# Side-chain substitutions in a nanobody against a Rhizorhapis anti-anti-sigma factor

The surface covered by the starting nanobody lay on an anti-anti-sigma regulatory factor from Rhizorhapis, where a largely nonpolar patch of helices met the exposed edge of a β-strand. All structures and binding changes described here were predicted by computation, and none was observed experimentally.

Target sequence, possibly a single domain: MKTINLPDVIDRTVATGLALELSDALGGNDGLIINAAKVRQIGQCGLQLLVSAALTSVRREQSFAIAEPSDAFAGAVRIAGLQRHLSGHAVQAL

Starting nanobody: DVQLVESGGGLVQPGGSLRLSCAASGRTDNIVFMGWFRQAPGKEREFVVAIDLDGSTYDAVSLEGRFTISRDNAKNTVYLQINSLRPEDTAVYYCASIGFSSSPSGSFWMLTAYWGQGTLVTVSS

The predicted pose of the binder on its target:
């Protein structure tokens, strides 16, 4: 079981390093835990990296979890989901 | 809970095409993506293709474009179009709905897959 601790701000400058860290962690046979306790801000780039990592975990039959999601992290995920439902862009426009 | 109903499997000749359907019902608001896996006799289940809620698609590199996923926005239904069928495509095809299940406190979100019963595709002369 590998744990990646997200930093407080996840923007484009952090995303490259995060992508490498995720890729390395997913290369093992262990499950992956993403600790989001410190997250104060996460952008679309960071969320897409986590979605890609989640899909890879399913493909390799490895567990994937988010531990201690901060209010900001949970809010960012919720806003992305609400925009899909409200605008219909992610669900209806496709 | 999510319930998945698959359809469209059957016997086809090599070079033919087939379209599989998977309708999701129940609690669909926590789904991150839906997709298709397959399991050939004596082999491990393998990933085929997936689509997330914003329409991005993900496919297995080894299948190189013969498998296309699409979604009906209104019905929480995904389709798998299989073209240029080959004998090695013979398998049970499983629909999957993948989302997060939260612990009661909200302190832990586990990625969880729900699976359909599978539909058999047989490619034979």

Residues are numbered sequentially along each chain, not by an antibody scheme. The binder's CDR3 ran along the target's strand, forming backbone hydrogen bonds with Phe64, Ile66 and Glu68, while CDR1, CDR2 and nearby framework residues covered the target's Ala54, Leu55, Val58, Arg59 and Arg84. Each round altered the working design, the best binder predicted up to that point.

## 1. Leu111 to Val

Relative to the starting design, substituting Leu111 to Val in CDR3 made the nanobody a far poorer predicted binder. Leucine had touched the target's Ala54, Val58 and Phe64 and hydrogen-bonded to the Phe64 backbone. The variant could not be placed reliably, but the shorter valine plausibly failed to fill this space between helix and strand. Leucine was retained.

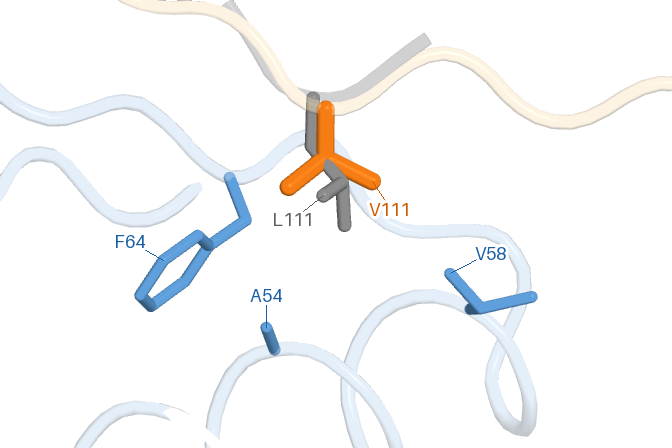
Leu111 to Val near Ala54, Val58 and Phe64, with the old side chain gray, the new one orange and target residues blue. These views use one predicted model apiece and draw its polar contacts as dashes; the discussion ignores those that don't recur across predictions.

## 2. Phe33 to Tyr and Ser107 to Asn

Under Phe33 to Tyr in CDR1 and Ser107 to Asn in CDR3, predicted binding was worse. Phe33 had rested on the target's Ala54 and Leu55, and Ser107 had paired backbones with its Glu68. A hydroxyl might suit that nonpolar patch poorly, but the variant's position was uncertain and the substitutions were not separated. Neither was kept.

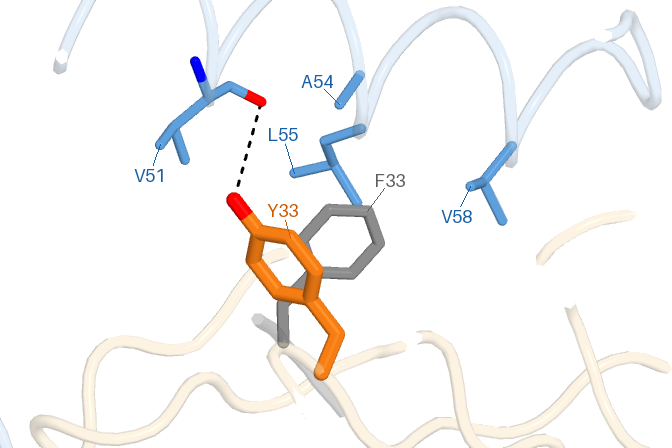
Phe33 to Tyr beside the target's Val51, Ala54, Leu55 and Val58.

## 3. Phe108 to Ile

With Phe108 to Ile in CDR3, the binder was predicted to hold the target about as firmly. Phenylalanine had covered the target's Ala65 and Ala67, whereas isoleucine reached only Ala67, and the binder shifted. An aromatic ring thus seemed dispensable over these small side chains. The working design was unchanged.

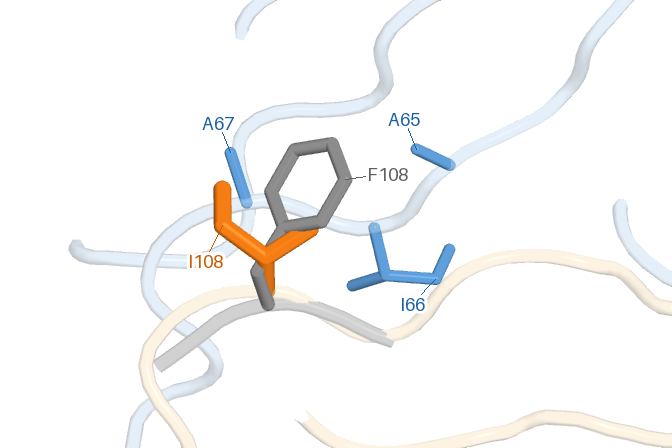
Phe108 to Ile beside the target's Ala65, Ile66 and Ala67.

## 4. Tyr58 to Phe and Phe100 to Gln

Together, Tyr58 to Phe in CDR2 and Phe100 to Gln in CDR3 made a far poorer predicted binder. Tyr58 had contacted the target's Leu55, and Phe100 its Phe64 and Ile66. No dependable arrangement emerged. Placing a polar amide against hydrophobic strand residues was a plausible cause, though the lost tyrosine hydroxyl could also have mattered. Both were discarded.

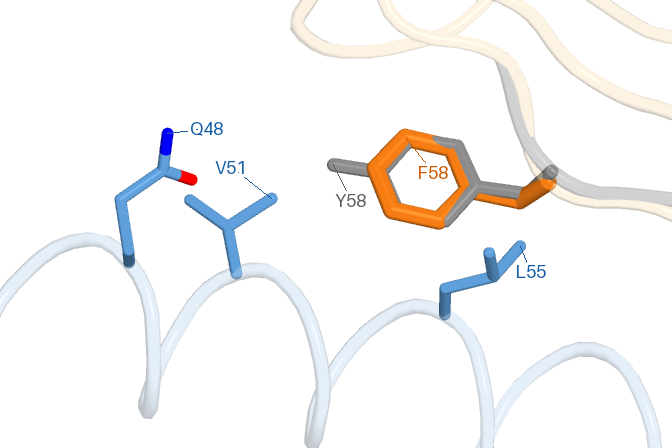
Tyr58 to Phe, laid onto the earlier design's pose, near the target's Gln48, Val51 and Leu55.

## 5. Phe33 to Trp

Under Phe33 to Trp, modelled binding was much worse. The contacts of phenylalanine with the target's Ala54 and Leu55 gave way to a complex too uncertain to interpret. Like tyrosine, tryptophan adds bulk and a polar group, which this site may not accommodate. Phenylalanine stayed.

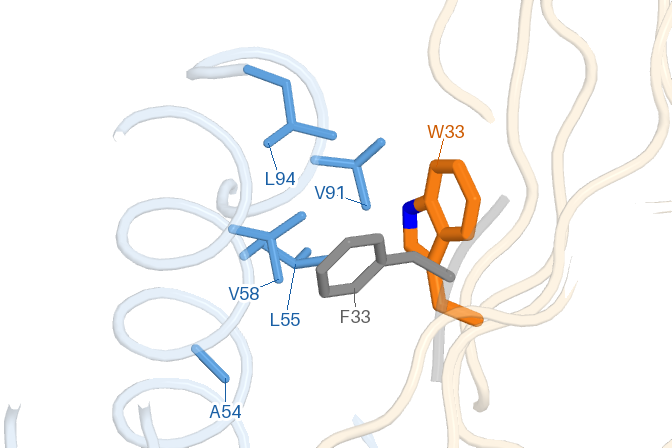
Phe33 to Trp near the target's Ala54, Leu55 and Val58.

## 6. Leu53 to Glu and Phe100 to Trp

With Leu53 to Glu in CDR2 and Phe100 to Trp, the binder was expected to hold the target less firmly. Glutamate, like leucine, lay against the target's Arg84. Trp100 kept the target's Phe64 but exchanged Ile66 for His85, Leu86 and Ser87, hydrogen-bonding to the His85 backbone. The binder shifted, separating its Phe33 from Ala54 and its Phe47 from Leu55. The new contacts apparently did not compensate, and the pair was dropped.

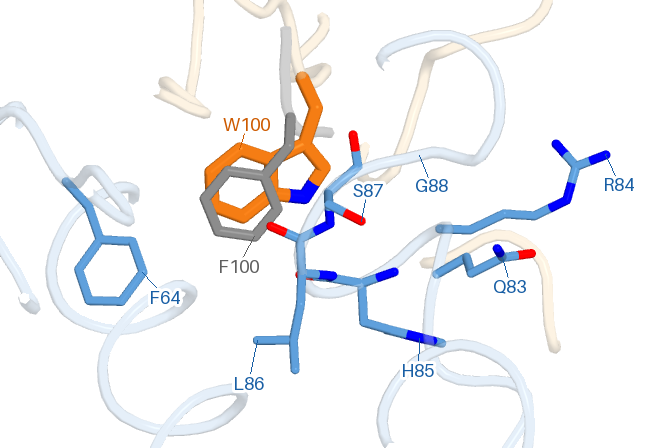
Phe100 to Trp near the target's Phe64, His85, Leu86 and Ser87.

## 7. Leu53 to Phe

Relative to the working design, Leu53 to Phe made a better predicted binder. Leucine had touched only the target's Arg84; phenylalanine also reached Val51 and Ala80, and its backbone hydrogen-bonded to Arg84. The binder's Arg71 and Asn73 engaged that arginine too. The ring probably filled nonpolar space between the helices that leucine had left open. This variant became the working design.

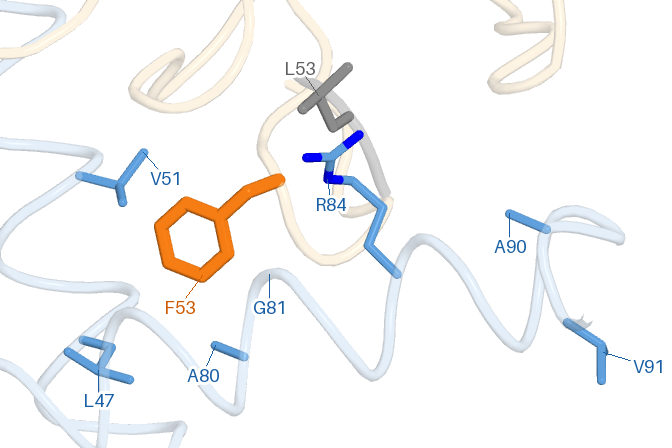
Leu53 to Phe among the target's Val51, Ala80 and Arg84.

## 8. Phe53 to Trp and Ser102 to Ile

Under Phe53 to Trp and Ser102 to Ile in CDR3, computed binding was better. Tryptophan retained the target's Val51, Ala80 and Arg84 and added Val77, although the backbone hydrogen bond from position 53 disappeared. So did bonds from the binder's Asp54 to Gln48 and from its Asn73 to Arg84. Position 102 made no lasting target contact as either residue. Broader nonpolar coverage by tryptophan was a likely explanation, but it was not tested alone. Both substitutions were carried forward.

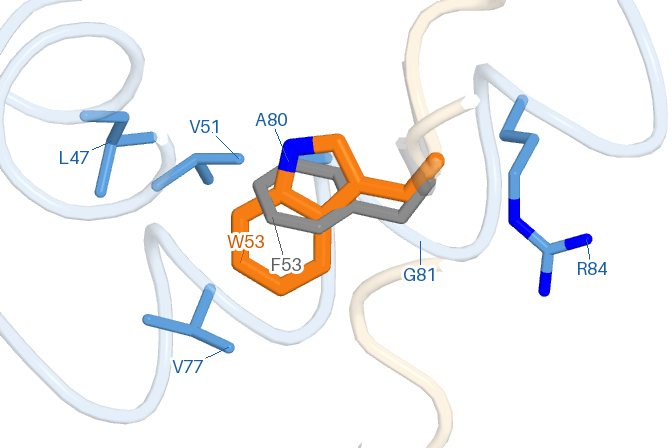
Phe53 to Trp among the target's Val51, Val77, Ala80 and Arg84.

## 9. Leu111 to Val

With Leu111 to Val in this new background, the binder was predicted to hold the target far less firmly. Valine preserved the side-chain contact and backbone hydrogen bond with the target's Phe64 but no longer reached Ala54. The binder's Phe100 also lost Phe64, while its Phe33 gained Val51. Strand pairing alone appeared insufficient without leucine's reach to the helix, so leucine remained.

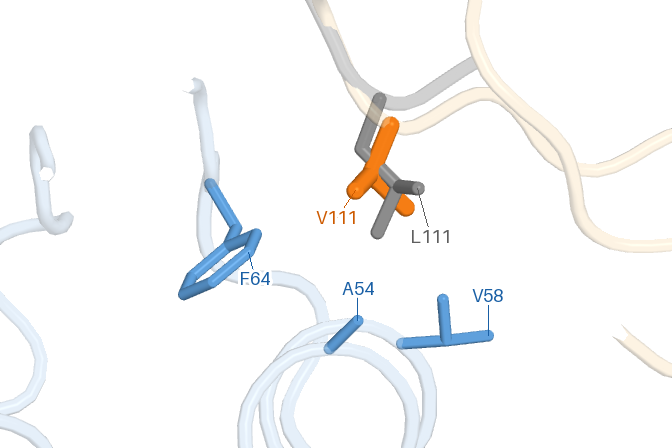
Leu111 to Val beside the target's Ala54, Val58 and Phe64.

## 10. Val32 to Pro and Ser107 to Gly

Combining Val32 to Pro in CDR1 with Ser107 to Gly made a much poorer predicted binder. Val32 had touched the target's Val51, and Ser107 had bonded to the Glu68 backbone. The variant's binding mode was unresolved. Proline restricts a backbone and glycine loosens it, so either could have disturbed its loop. Neither was adopted.

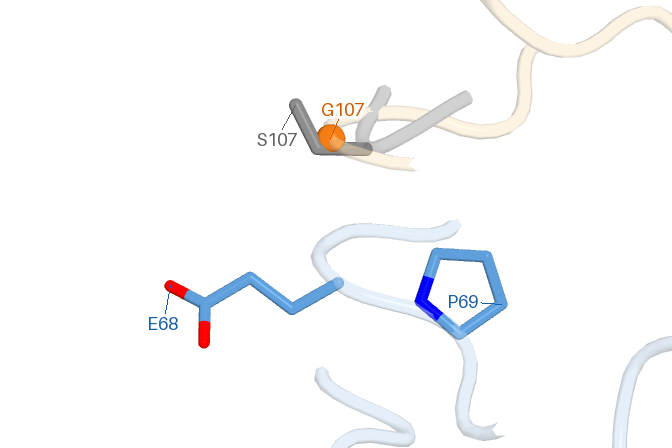
Ser107 to Gly beside the target's Glu68 and Pro69.

## 11. Trp53 to Leu and Phe100 to Ser

Under Trp53 to Leu and Phe100 to Ser, predicted binding was far worse. The rings had covered separate target patches, Trp53 around Val51, Val77, Ala80 and Arg84, and Phe100 at Phe64 and Ile66. The variant had no trustworthy placement. Shrinking both presumably removed much hydrophobic contact, in unknown shares, and the working design stood.

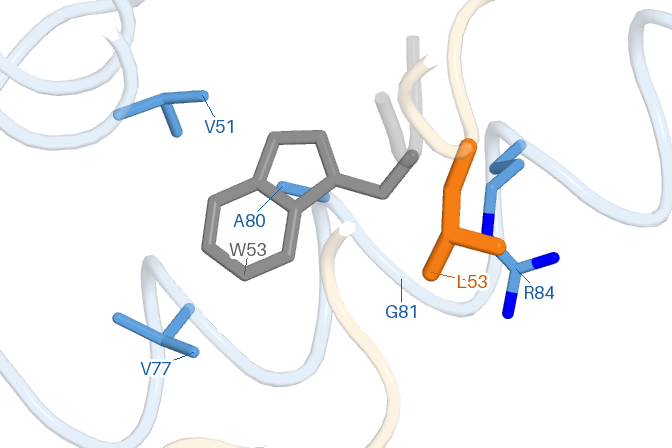
Trp53 to Leu, laid onto the earlier design's pose, near the target's Val51, Val77, Ala80 and Arg84.

## 12. Asp54 to Phe

With Asp54 to Phe in CDR2, the binder held the target more firmly in the model. Aspartate had hydrogen-bonded to the target's Gln44, whereas phenylalanine lay against Gln44, Leu47, Gln48 and Ala80. The binder's Asp52 gained a hydrogen bond to Gln48, its Tyr58 reached Val51, and its Trp53 traded Arg84 for Leu47. Burying this surface apparently outweighed an exposed polar bond. The substitution joined the working design.

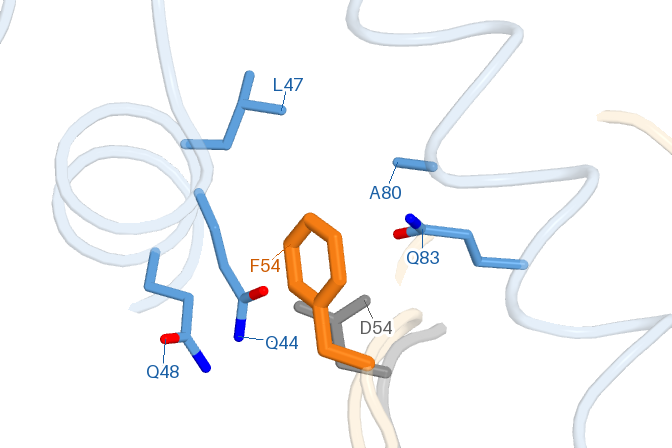
Asp54 to Phe among the target's Gln44, Leu47, Gln48 and Ala80.

## 13. Asp52 to Asn

Relative to the working design, Asp52 to Asn in CDR2 made a poorer predicted binder. Both residues hydrogen-bonded to the target's Gln48 and touched Val51. The binder's Tyr58 gained a hydrogen bond to the target's Ser52 but left Val51, and its Trp53 left Leu47. These small changes did not clearly explain the decline, although the carboxylate may have been the stronger acceptor. Aspartate was kept.

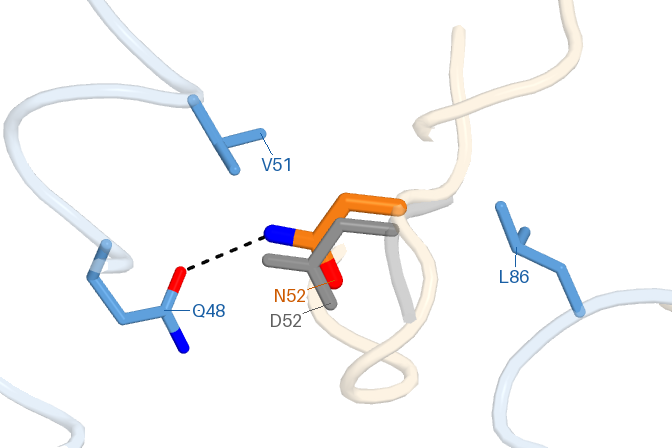
Asp52 to Asn near the target's Gln48 and Val51.

## 14. Ser56 to Thr

Under Ser56 to Thr in CDR2, predicted binding was essentially unaffected. Threonine preserved serine's hydrogen bond to the target's Gln48, suggesting that either hydroxyl could serve. The binder's Trp53 and Tyr58 again lost Leu47 and Val51, respectively, so those losses alone were unlikely to explain the previous round. Serine remained.

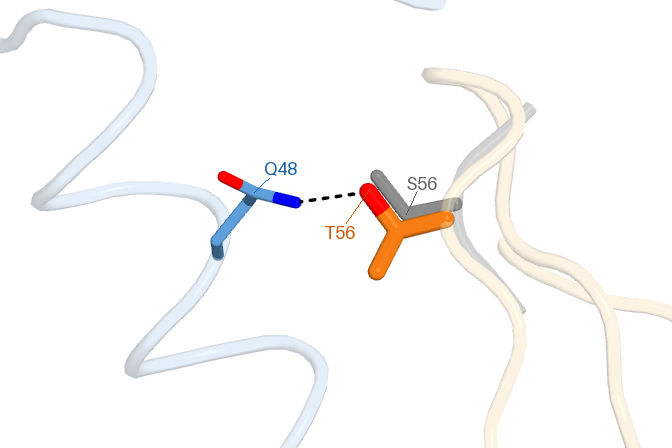
Ser56 to Thr beside the target's Gln48.

## 15. Asp52 to Tyr

With Asp52 to Tyr, the binder was expected to hold the target much less firmly. Tyrosine touched the target's Val51 but lacked aspartate's hydrogen bond to Gln48. The binder shifted, and although its Leu111 regained Val58, its Trp53 lost Leu47, Val51 and Val77. The bulky ring probably displaced its neighbour from the helices. It was rejected.

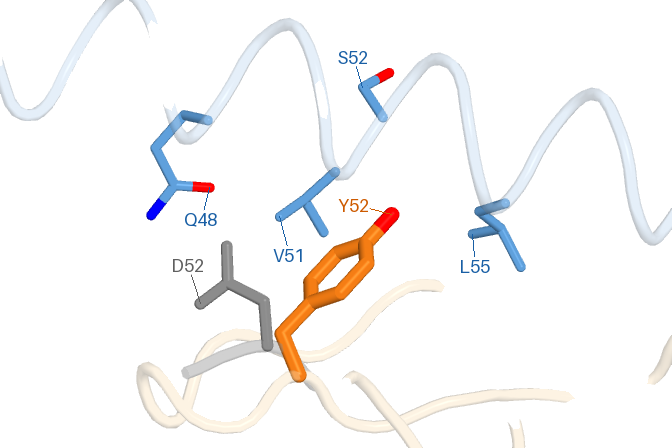
Asp52 to Tyr near the target's Gln48, Val51, Ser52 and Leu55.

## 16. Gly106 to Met

Relative to the working design, Gly106 to Met in CDR3 made a poorer predicted binder. Both residues only grazed the target's Pro69, so contacts did not explain the result. Glycine may have allowed a backbone conformation that methionine disfavored, and it was retained.

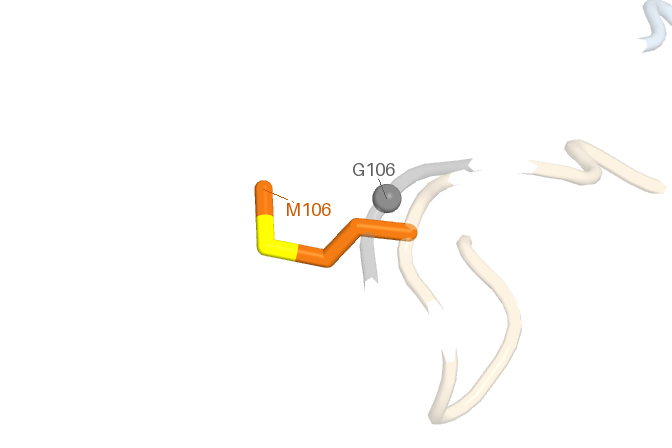
Gly106 to Met, with no target residue close enough to be drawn.

## What the target wants from a binder

The best design came from round 12 and differed from the start by Leu53 to Trp, Asp54 to Phe and Ser102 to Ile. Its predicted binding was far better, and its interface was modelled with confidence.

Final nanobody: DVQLVESGGGLVQPGGSLRLSCAASGRTDNIVFMGWFRQAPGKEREFVVAIDWFGSTYDAVSLEGRFTISRDNAKNTVYLQINSLRPEDTAVYYCASIGFSISPSGSFWMLTAYWGQGTLVTVSS

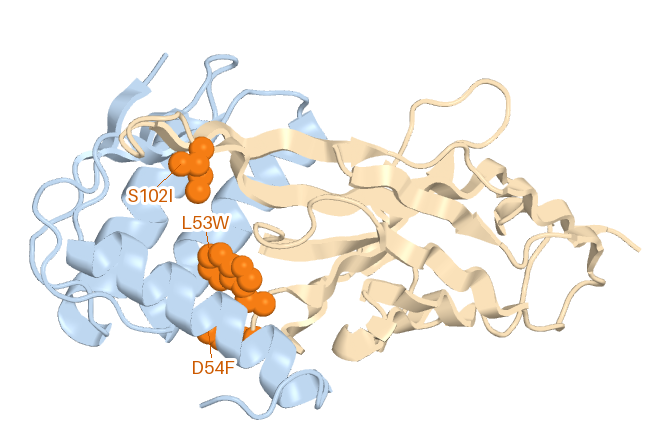
The final complex, with the target pale blue, the binder pale orange and side chains that differ from the start as orange spheres.

The predictions favored aromatic side chains at binder positions 53 and 54, covering the target's Leu47, Val51, Val77 and Ala80. Beside them, they favored aspartate at 52 and a small hydroxyl residue at 56, both hydrogen-bonded to the target's Gln48. The binder's Phe33 suited the target's Ala54 and Leu55, and its Leu111 bridged Ala54 and Phe64. The final model also retained backbone pairing through the binder's Ser107, Trp109 and Leu111, with its Phe100 and the never-varied Trp109 supplying hydrophobic contact. Position 108 tolerated isoleucine.

The predictions disfavored shortening the binder's Leu111, enlarging Phe33 to tryptophan, replacing Asp52 with asparagine or tyrosine, and placing methionine at 106. Every variant altering Phe100 or Ser107 also fared worse, but each carried another substitution, so the case for preserving those residues was less certain.